Interviewer: The target is a bacterial Spore coat protein U/FanG domain-containing protein: MVRRFNIGSALLVAGSLFASVATPMAAMASTASSNLSVSASVSPSCTISTSALSFGSYDPVSANTSLALNGTGSVTTTCTNGASATIILDQGSNPSGGSSNAAPLRMMSNGSGNNLSYALYQDSARTTTWGNTAGTGLGVIGSGTSQTNTIYGSIAGGQNVPVGNYSDTVVATISF

The starting antibody Fv, numbered sequentially along each chain, is: VH: EVQLVESGGGLVQPGKSLKLSCEASGFTISDYLMHWVRQAPGRGLESVAYIFENGSFTKYADAVKGRFTVSRDNAKNLLFLQMNILKSEDTAMYYCARFSGGLDYWGQGTMVTVSS VL: DIQMTQSPSSLPASLGDRVTINCQASQDINNLLNWYQQKPGKAPKLLIYYANKLADGVPSRFSGSGSGRDSSFTISSLESEDIGSYYCQQTNRLPVTFGPGTKLEIK

Modelled complex:
């Protein structure tokens, strides 16, 4: 049982003397409120980095007369959670004649006019070329965390090139 | 309420075409990657096709590549799957699904039966 | 494409059992693995995303773990409504791919 206490008034009956007894009234507290709208937006954003692909030694006279030399590198991306993106690889600095963004013909160079053809693939079976167009790139969906994807490389056997060091530079781009 | 409703399934002879539709409501389809998934009777789930939010990228399962085309009409909140040169192995329930980290909303599916 | 496998393919279990389903990818998928439940005659339902995060409204008896190539899904105490098929899915690379499924049956 909840009891309410009310403070009553005291009356004075005598002369000009007044003792004012203020009865405190239990006031219901008045409140007013309004909603504050707070908002933010999150836009798609991606970062990209690579680790080198090194084939090692290519021996067209013995080990690689007919057998391809395979290698791997990687691309690491971090995209905003839910962002759709495509990773593309350009034709390199030494493209062969007839190379295109959709069907790259990549070559490494020794810097002296000699070239060693190689290919970059999206899959370990090396059947899907990694190209420089949306349709030939690798699609990814961001998770907000780092995602690493392997670049599969191959140097076809039987390329009779002079002794030396062969290199190329391929630009990896993430489009979002 | 988020809802996906597939339509356009049915019985069709091999070599013919069908176009499936998926109508989205309760969300704006242009904010999401959309997906077609199929399931042959008594079999597992198979990814068929998917399309980026703006339609800029599409990808297909090997079994349907060159025969199926996914498209979207973001203004009308619609997703489509054009299926050409249908084969008996295309017989399946076809689901439309929304992607957000995973396929978080699915339609009830539309059945496609390819039979002589 | 990334190939997914699941084991076991069929799993009879008793109510109250702890159930574990394994999934393996053909290559590293980081933690980008999802789990789906499909009850007979129904569309699939997302249970777990990013290897170990519960989807909204999913009971806490469901859990997932894993990274790299190997992932697992666990039901801590099997309930009768858990009958159905369970699929893993990788989302590390497009196209996303599903495992072949595990059929869970109550003895």
């Amino acid at each position: 049982m909840v009891r309410r206490f009310n403070i009553g008034s005291a009356l004075l009956v005598a002369g000009s003397l007044f003792a004012s007894v203020a009865t405190p009234m239990a006031a219901m507290a008045s409140t007013a409120s309004s909603n504050l709208s707070v908002s933010a937006s999150v836009s798609p954003s991606c970062t990209i980095s690579t680790s080198a692909l090194s084939f090692g030694s290519y021996d067209p006279v013995s080990a690689n007369t007919s057998l391809a030399l395979n290698g791997t590198g990687s691309v690491t991306t971090t995209c905003t959670n839910g962002a759709s993106a495509t990773i593309i690889l350009d034709q390199g600095s030494n493209p062969s004649g007839g190379s295109s963004n959709a069907a790259p013909l990549r070559m490494m160079s020794n810097g002296s006019g000699n070239n060693l053809s190689y290919a970059l693939y999206q899959d370990s079976a090396r059947t899907t070329t990694w190209g420089n167009t949306a349709g030939t790139g690798l699609g990814v969906i961001g998770s907000g965390t780092s995602q690493t994807n392997t670049i599969y490389g191959s140097i076809a056997g039987g390329q009779n090139v002079p002794v030396g060091n062969y290199s190329d530079t391929v630009v990896a781009t993430i489009s979002f | 309420e988020v809802q996906l409703v597939e339509s356009g399934g049915g019985l069709v002879q091999p070599g013919k075409s069908l176009k499936l539709s998926c109508e989205a409501s309760g969300f704006t389809i242009s904010d999401y990657l959309m997906h077609w998934v199929r399931q042959a009777p008594g079999r597992g789930l198979e990814s068929v096709a998917y399309i980026f939010e703006n339609g800029s990228f599409t990808k297909y399962a090997d079994a349907v590549k060159g025969r199926f085309t996914v498209s979207r009409d973001n203004a009308k909140n619609l997703l489509f799957l054009q299926m050409n040169i249908l084969k008996s192995e295309d017989t399946a329930m076809y689901y439309c699904a929304r992607f957000s980290g995973g396929l978080d909303y699915w339609g009830q599916g539309t059945m496609v039966t390819v039979s002589s | 494409d990334i190939q997914m496998t699941q084991s076991p393919s069929s799993l009879p279990a008793s109510l109250g059992d702890r159930v574990t389903i394994n999934c393996q990818a053909s290559q590293d998928i980081n933690n980008l693995l999802n789990w789906y439940q499909q009850k007979p005659g129904k569309a699939p339902k997302l249970l777990i995303y990013y290897a170990n995060k519960l989807a909204d409204g999913v009971p806490s008896r469901f859990s997932g773990s894993g990274s790299g190539r190997d992932s697992s899904f666990t039901i801590s105490s099997l309930e009768s409504e858990d009958i159905g098929s369970y699929y893993c899915q990788q989302t590390n690379r497009l196209p996303v791919t599903f495992g072949p499924g595990t059929k869970l049956e109550i003895k």

Designer: Every structure and effect on binding here is a prediction model's judgement, not a measurement.

Interviewer: What does light-chain Arg93Tyr do?

Designer: Arg93, in CDR-L3, has no assignable contacts, because the starting antibody cannot be placed reliably on the target. The mutant comes out behind in the prediction. Its placement is also uncertain, so contacts offer no explanation.

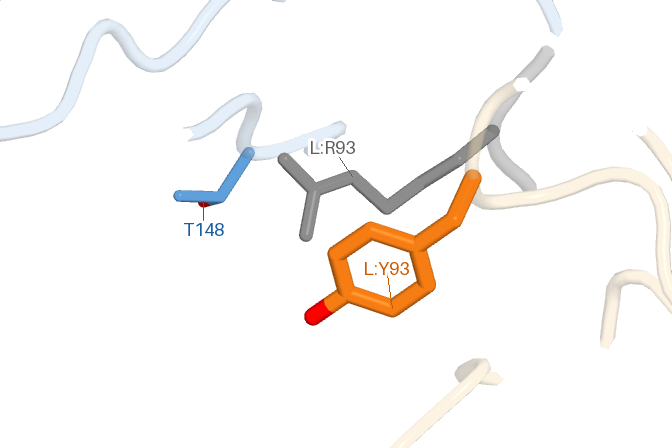
Light-chain Arg93Tyr is shown with the old side chain in gray, the new one in orange and target Thr148 in blue. Only one of the repeated predictions is pictured each time, with dashes for its possible hydrogen bonds; the text follows the consensus of the predictions, so the two can differ.

Interviewer: And next door, light-chain Leu94Ile?

Designer: Leu94 likewise has no dependable contacts. The modelled interface improves, and this mutant becomes the parent sequence. Ile94 rests against target Gly139 and Ile141, with a backbone-to-backbone hydrogen bond to Gly139. Beta-branched isoleucine favors an extended backbone, which may help it pair with this target strand.

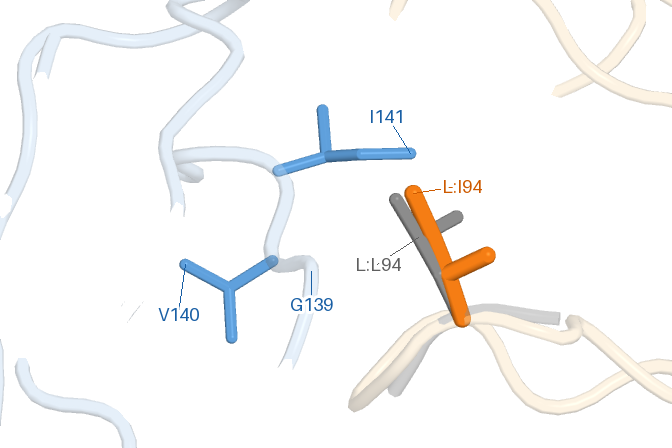
Light-chain Leu94Ile is shown with target Gly139, Val140 and Ile141.

Interviewer: How about heavy-chain Phe99Trp with light-chain Leu32Ile?

Designer: Phe99 in CDR-H3 lies against target Ile141, and Leu32 in CDR-L1 against target Gln147. The pair underperforms badly in silico, leaving no credible placement. Tryptophan may be too bulky or isoleucine may branch awkwardly, but their effects cannot be separated.

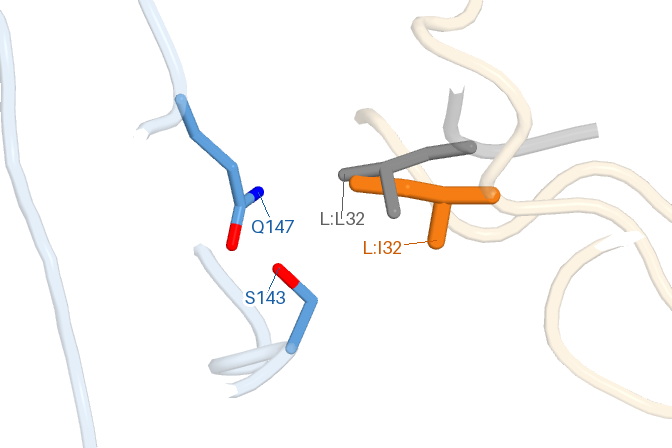
Light-chain Leu32Ile is shown with target Ser143 and Gln147.

Interviewer: What about light-chain Leu32Glu and Arg93Asn?

Designer: Leu32 touches target Gln147, while Arg93 now hydrogen-bonds to the backbone of target Gln122 and leans on target Leu138. This mutant falls far behind in the prediction, with no settled pose. A charge at a packing position, or the loss of arginine's reach, could be responsible.

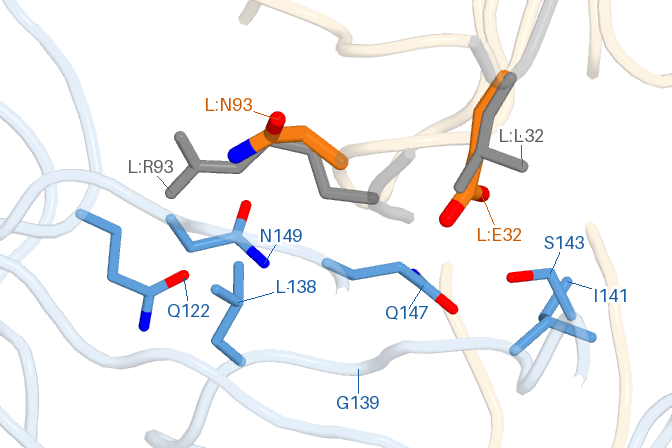
Light-chain Leu32Glu and Arg93Asn are shown with target Gln122, Leu138, Gln147 and Asn149.

Interviewer: In CDR-H2, what do heavy-chain Glu53Arg and Phe57Val do?

Designer: Glu53 hydrogen-bonds to target Ser84, and Phe57 sits against target Ala134 and Gly139. The mutant outperforms in silico, so both edits are kept. Arg53 only grazes target Pro44, and Val57 has no consistent partner. Light-chain Asn30 gains contact with target Gln147, while light-chain Asn92 loses a backbone hydrogen bond to it. These contacts do not readily explain the gain.

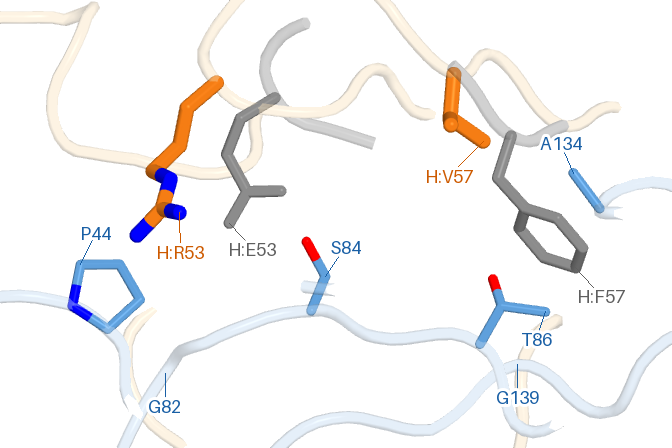
Heavy-chain Glu53Arg and Phe57Val are shown with target Pro44, Ser84, Ala134 and Gly139.

Interviewer: And heavy-chain Lys59Met with light-chain Arg93Tyr?

Designer: Lys59 in CDR-H2 brushes target Ala134. Arg93 contacts target Gln122 and Leu138, and here also hydrogen-bonds to target Asn149. The modelled interface deteriorates sharply, and the pose becomes unreliable. Each edit removes a flexible, positively charged hydrogen-bond donor, and either loss might matter.

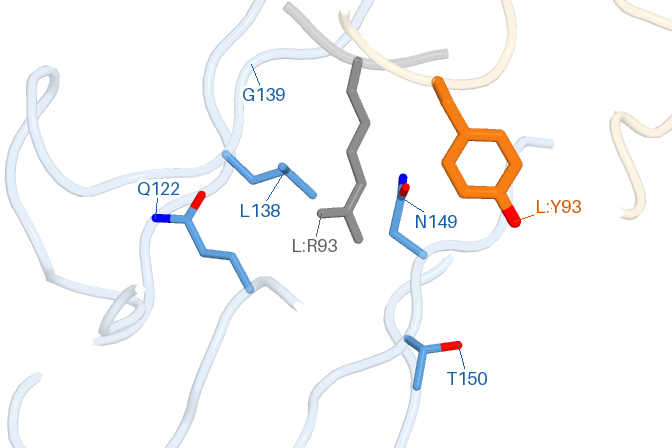
Light-chain Arg93Tyr is shown with target Gln122, Leu138 and Asn149.

Interviewer: What happens with heavy-chain Leu33Tyr and light-chain Asn92Leu?

Designer: Leu33 in CDR-H1 lightly touches target Ser84 and Ile141, and Asn92 in CDR-L3 hydrogen-bonds to target Gln147 and Asn149. The prediction puts this mutant far behind, without a trustworthy placement. Leucine's side chain cannot replace an amide's hydrogen bonds, a plausible cause, though tyrosine could also crowd the interface.

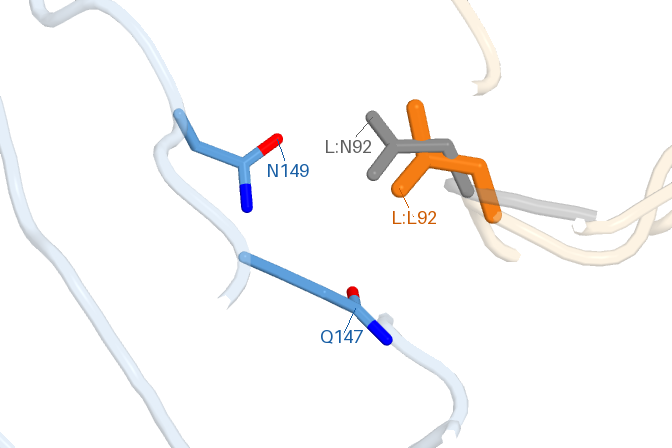
Light-chain Asn92Leu is shown with target Gln147 and Asn149.

Interviewer: How do light-chain Leu32Asp and Arg93Tyr fare?

Designer: Leu32 meets target Gln147, and Arg93 reaches target Gln122, Leu138 and Asn149. In silico, the mutant underperforms by a wide margin. No dependable pose emerges. Aspartate probably packs poorly where leucine sat, and a rigid ring may be unable to follow arginine's path.

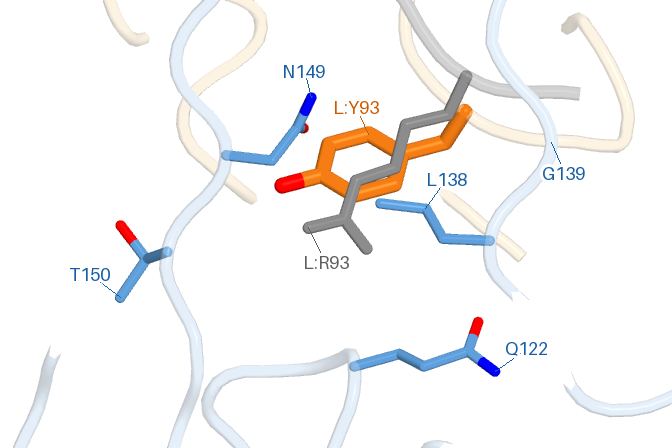
Light-chain Arg93Tyr is shown alongside target Gln122, Leu138 and Asn149.

Interviewer: What of heavy-chain Phe52Gly with light-chain Tyr50Gly and Arg93Asp?

Designer: Phe52 in CDR-H2 rests on target Ser84. Tyr50 in CDR-L2 hydrogen-bonds to target Asn81 and lies against it and target Ser143, while Arg93 has the same partners as before. The modelled interface deteriorates greatly, and its geometry is uncertain. Removing two rings and reversing a charge probably strips away too much, though no single edit can be blamed.

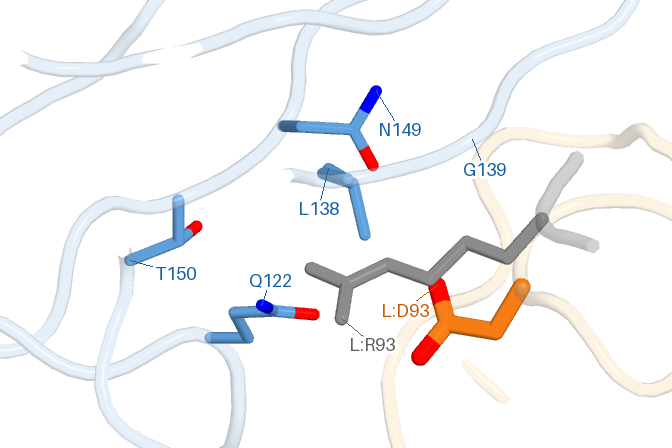
Light-chain Arg93Asp is shown with target Gln122, Leu138 and Asn149.

Interviewer: And heavy-chain Gly101Glu with light-chain Asn92Gln?

Designer: Gly101 in CDR-H3 just reaches target Asn81, and Asn92 bonds to target Gln147 and Asn149. This pair comes out ahead in the prediction and joins the parent sequence. Glu101 presses against Asn81 and hydrogen-bonds to it. Gln92 bonds to Asn149, to the backbone of target Thr148 and, through its own backbone, to Gln147.

Elsewhere, the backbone of heavy-chain Arg53 bonds to target Ser84, and heavy-chain Lys59 to the backbone of target Ala134, while light-chain Asn30 loses its contacts with Gln147 and Thr148. Longer polar side chains seem to suit this polar surface, but either edit could carry the gain.

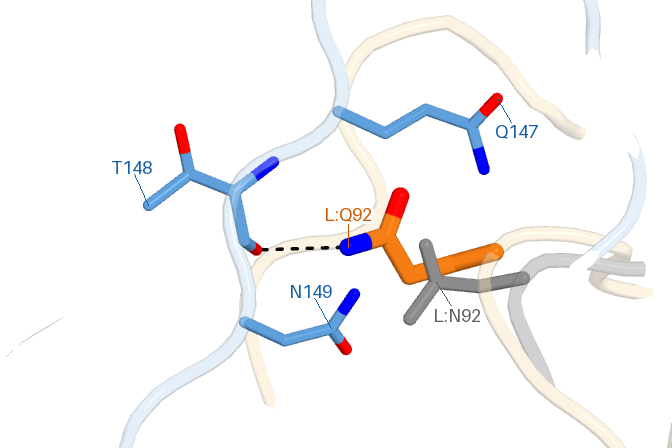
Light-chain Asn92Gln is shown with target Gln147, Thr148 and Asn149.

Interviewer: What do heavy-chain Asn54Asp and Phe99Tyr give?

Designer: Asn54 in CDR-H2 has no regular target contact, and Phe99 sits against target Ile141. The mutant underperforms in silico. Tyr99 keeps that contact and heavy-chain Leu33 gains one with target Ser84, but heavy-chain Arg53 and light-chain Gln92 lose their backbone bonds to target Ser84 and Gln147, respectively. Those losses may account for the decline.

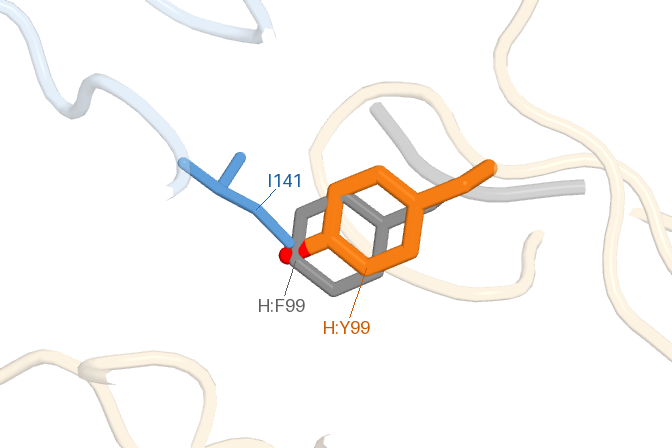
Heavy-chain Phe99Tyr is shown with target Ile141.

Interviewer: Suppose heavy-chain Phe99Tyr comes with heavy-chain Leu33Asp?

Designer: Both original residues lie against target Ile141. The prediction is about level, so the parent sequence stays. Tyr99 still meets Ile141, and Asp33 hydrogen-bonds to target Ser84 as heavy-chain Arg53 loses its bond there. Heavy-chain Tyr50 gains contact with Ile141, and light-chain Ile94 with target Val140. Gains and losses may simply cancel.

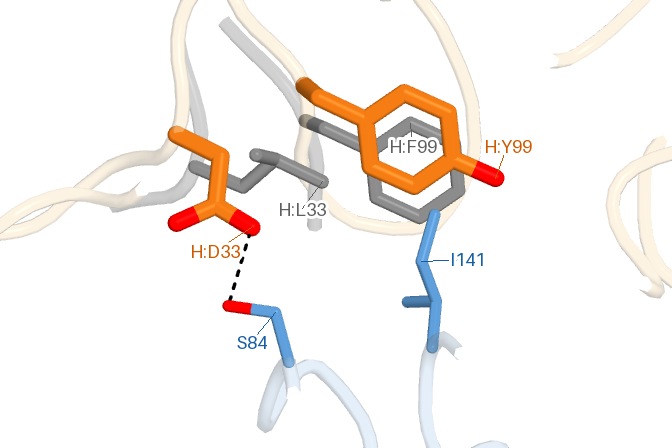
Heavy-chain Leu33Asp and Phe99Tyr are shown with target Ser84 and Ile141.

Interviewer: And heavy-chain Phe99Tyr with light-chain Thr91Val and Val96Leu?

Designer: Phe99 rests on target Ile141, which Thr91 and Val96 in CDR-L3 only skim. Thr91 also grazes target Gln147. The modelled interface improves, and all three edits carry forward. Leu96 and Tyr99 both fit against Ile141, light-chain Ile94 loses that contact, and Val91 has no stable target partner. Leucine's extra reach toward a hydrophobic residue is a plausible reason, but no mutant isolates it.

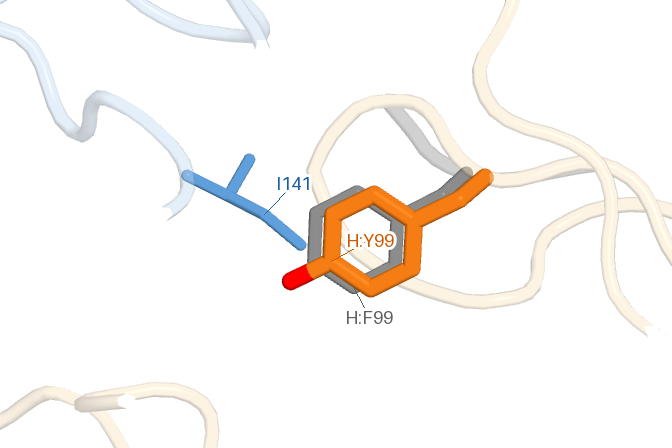
Heavy-chain Phe99Tyr is shown beside target Ile141.

Interviewer: What about heavy-chain Tyr99Ile alone?

Designer: Tyr99 lies against target Ile141. The mutant comes out behind in the prediction. Ile99 still touches Ile141, but light-chain Tyr50 loses its packing against target Asn81. An aromatic ring may support the surrounding interface better than a smaller, branched side chain.

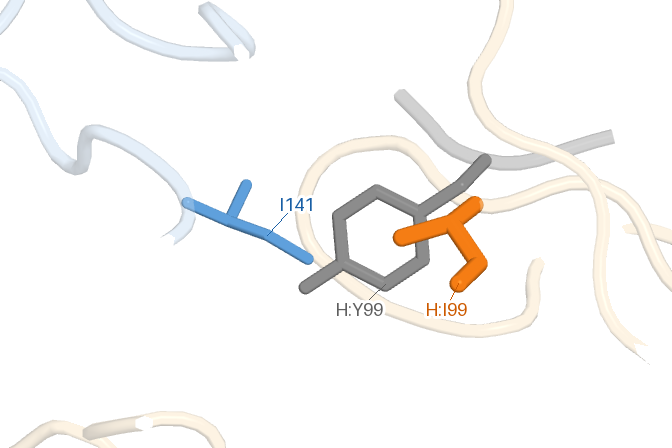
Heavy-chain Tyr99Ile is shown with target Ile141.

Interviewer: How about heavy-chain Lys59Arg and Asp104Tyr with light-chain Ile94Val?

Designer: Lys59 bonds to the backbones of target Ala134 and Gly137, Asp104 in CDR-H3 has no lasting target contact, and Ile94 pairs with target Gly139. This combination underperforms in silico. Arg59 and Val94 preserve those interactions, Val94 adds target Ile141, and heavy-chain Arg53 settles against target Pro44. Tyr104 finds no steady partner. The contacts leave the decline unexplained.

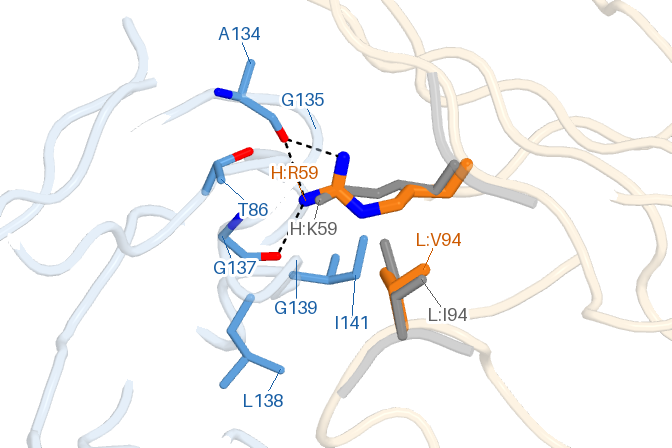
Heavy-chain Lys59Arg and light-chain Ile94Val are shown with target Ala134, Gly137, Gly139 and Ile141.

Interviewer: Which design is best overall?

Designer: The one carrying heavy-chain Glu53Arg, Phe57Val, Phe99Tyr and Gly101Glu, with light-chain Thr91Val, Asn92Gln, Leu94Ile and Val96Leu. It comes out far ahead of the start in the prediction, with moderate confidence in its interface.

Its sequence is: VH: EVQLVESGGGLVQPGKSLKLSCEASGFTISDYLMHWVRQAPGRGLESVAYIFRNGSVTKYADAVKGRFTVSRDNAKNLLFLQMNILKSEDTAMYYCARYSEGLDYWGQGTMVTVSS VL: DIQMTQSPSSLPASLGDRVTINCQASQDINNLLNWYQQKPGKAPKLLIYYANKLADGVPSRFSGSGSGRDSSFTISSLESEDIGSYYCQQVQRIPLTFGPGTKLEIK

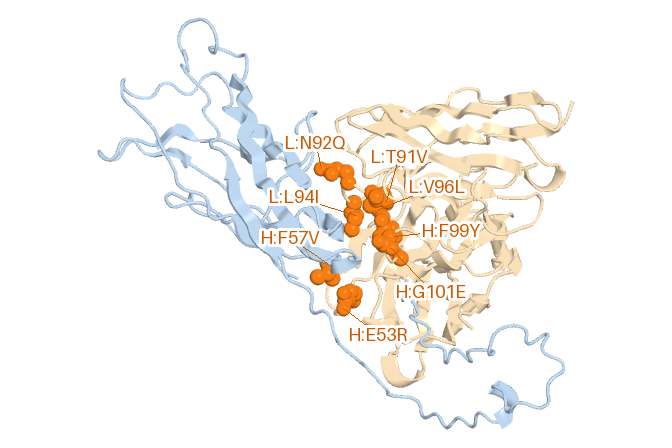
The whole complex is shown with the target in pale blue, the antibody in pale orange and side chains differing from the start as orange spheres.

Interviewer: What does this target want from a binder?

Designer: The predictions favor hydrophobic packing around target Ile141, from heavy-chain Leu33, light-chain Leu96 and an aromatic residue at heavy-chain 99. They also favor isoleucine at light-chain 94, whose backbone pairs with target Gly139.

Around that center, they favor long hydrogen-bonding side chains. Heavy-chain Glu101 and light-chain Tyr50 meet target Asn81, light-chain Gln92 spans target Gln147 to Asn149, light-chain Arg93 reaches the target backbone at Gln122, and heavy-chain Lys59 does so at Ala134 and Gly137. Further packing comes from light-chain Leu32 on target Gln147, heavy-chain Phe52 on target Ser84 and Ala85, and, in this design, heavy-chain Val57 on target Ala134.

Single edits argue against tyrosine at light-chain 93 and isoleucine at heavy-chain 99. Less certainly, because the edits came in combinations, the predictions discourage other replacements of light-chain Arg93, acidic or beta-branched residues at light-chain 32, a nonpolar residue at light-chain 92, larger rings at heavy-chain 33 or 99, and trimming interface aromatics to glycine.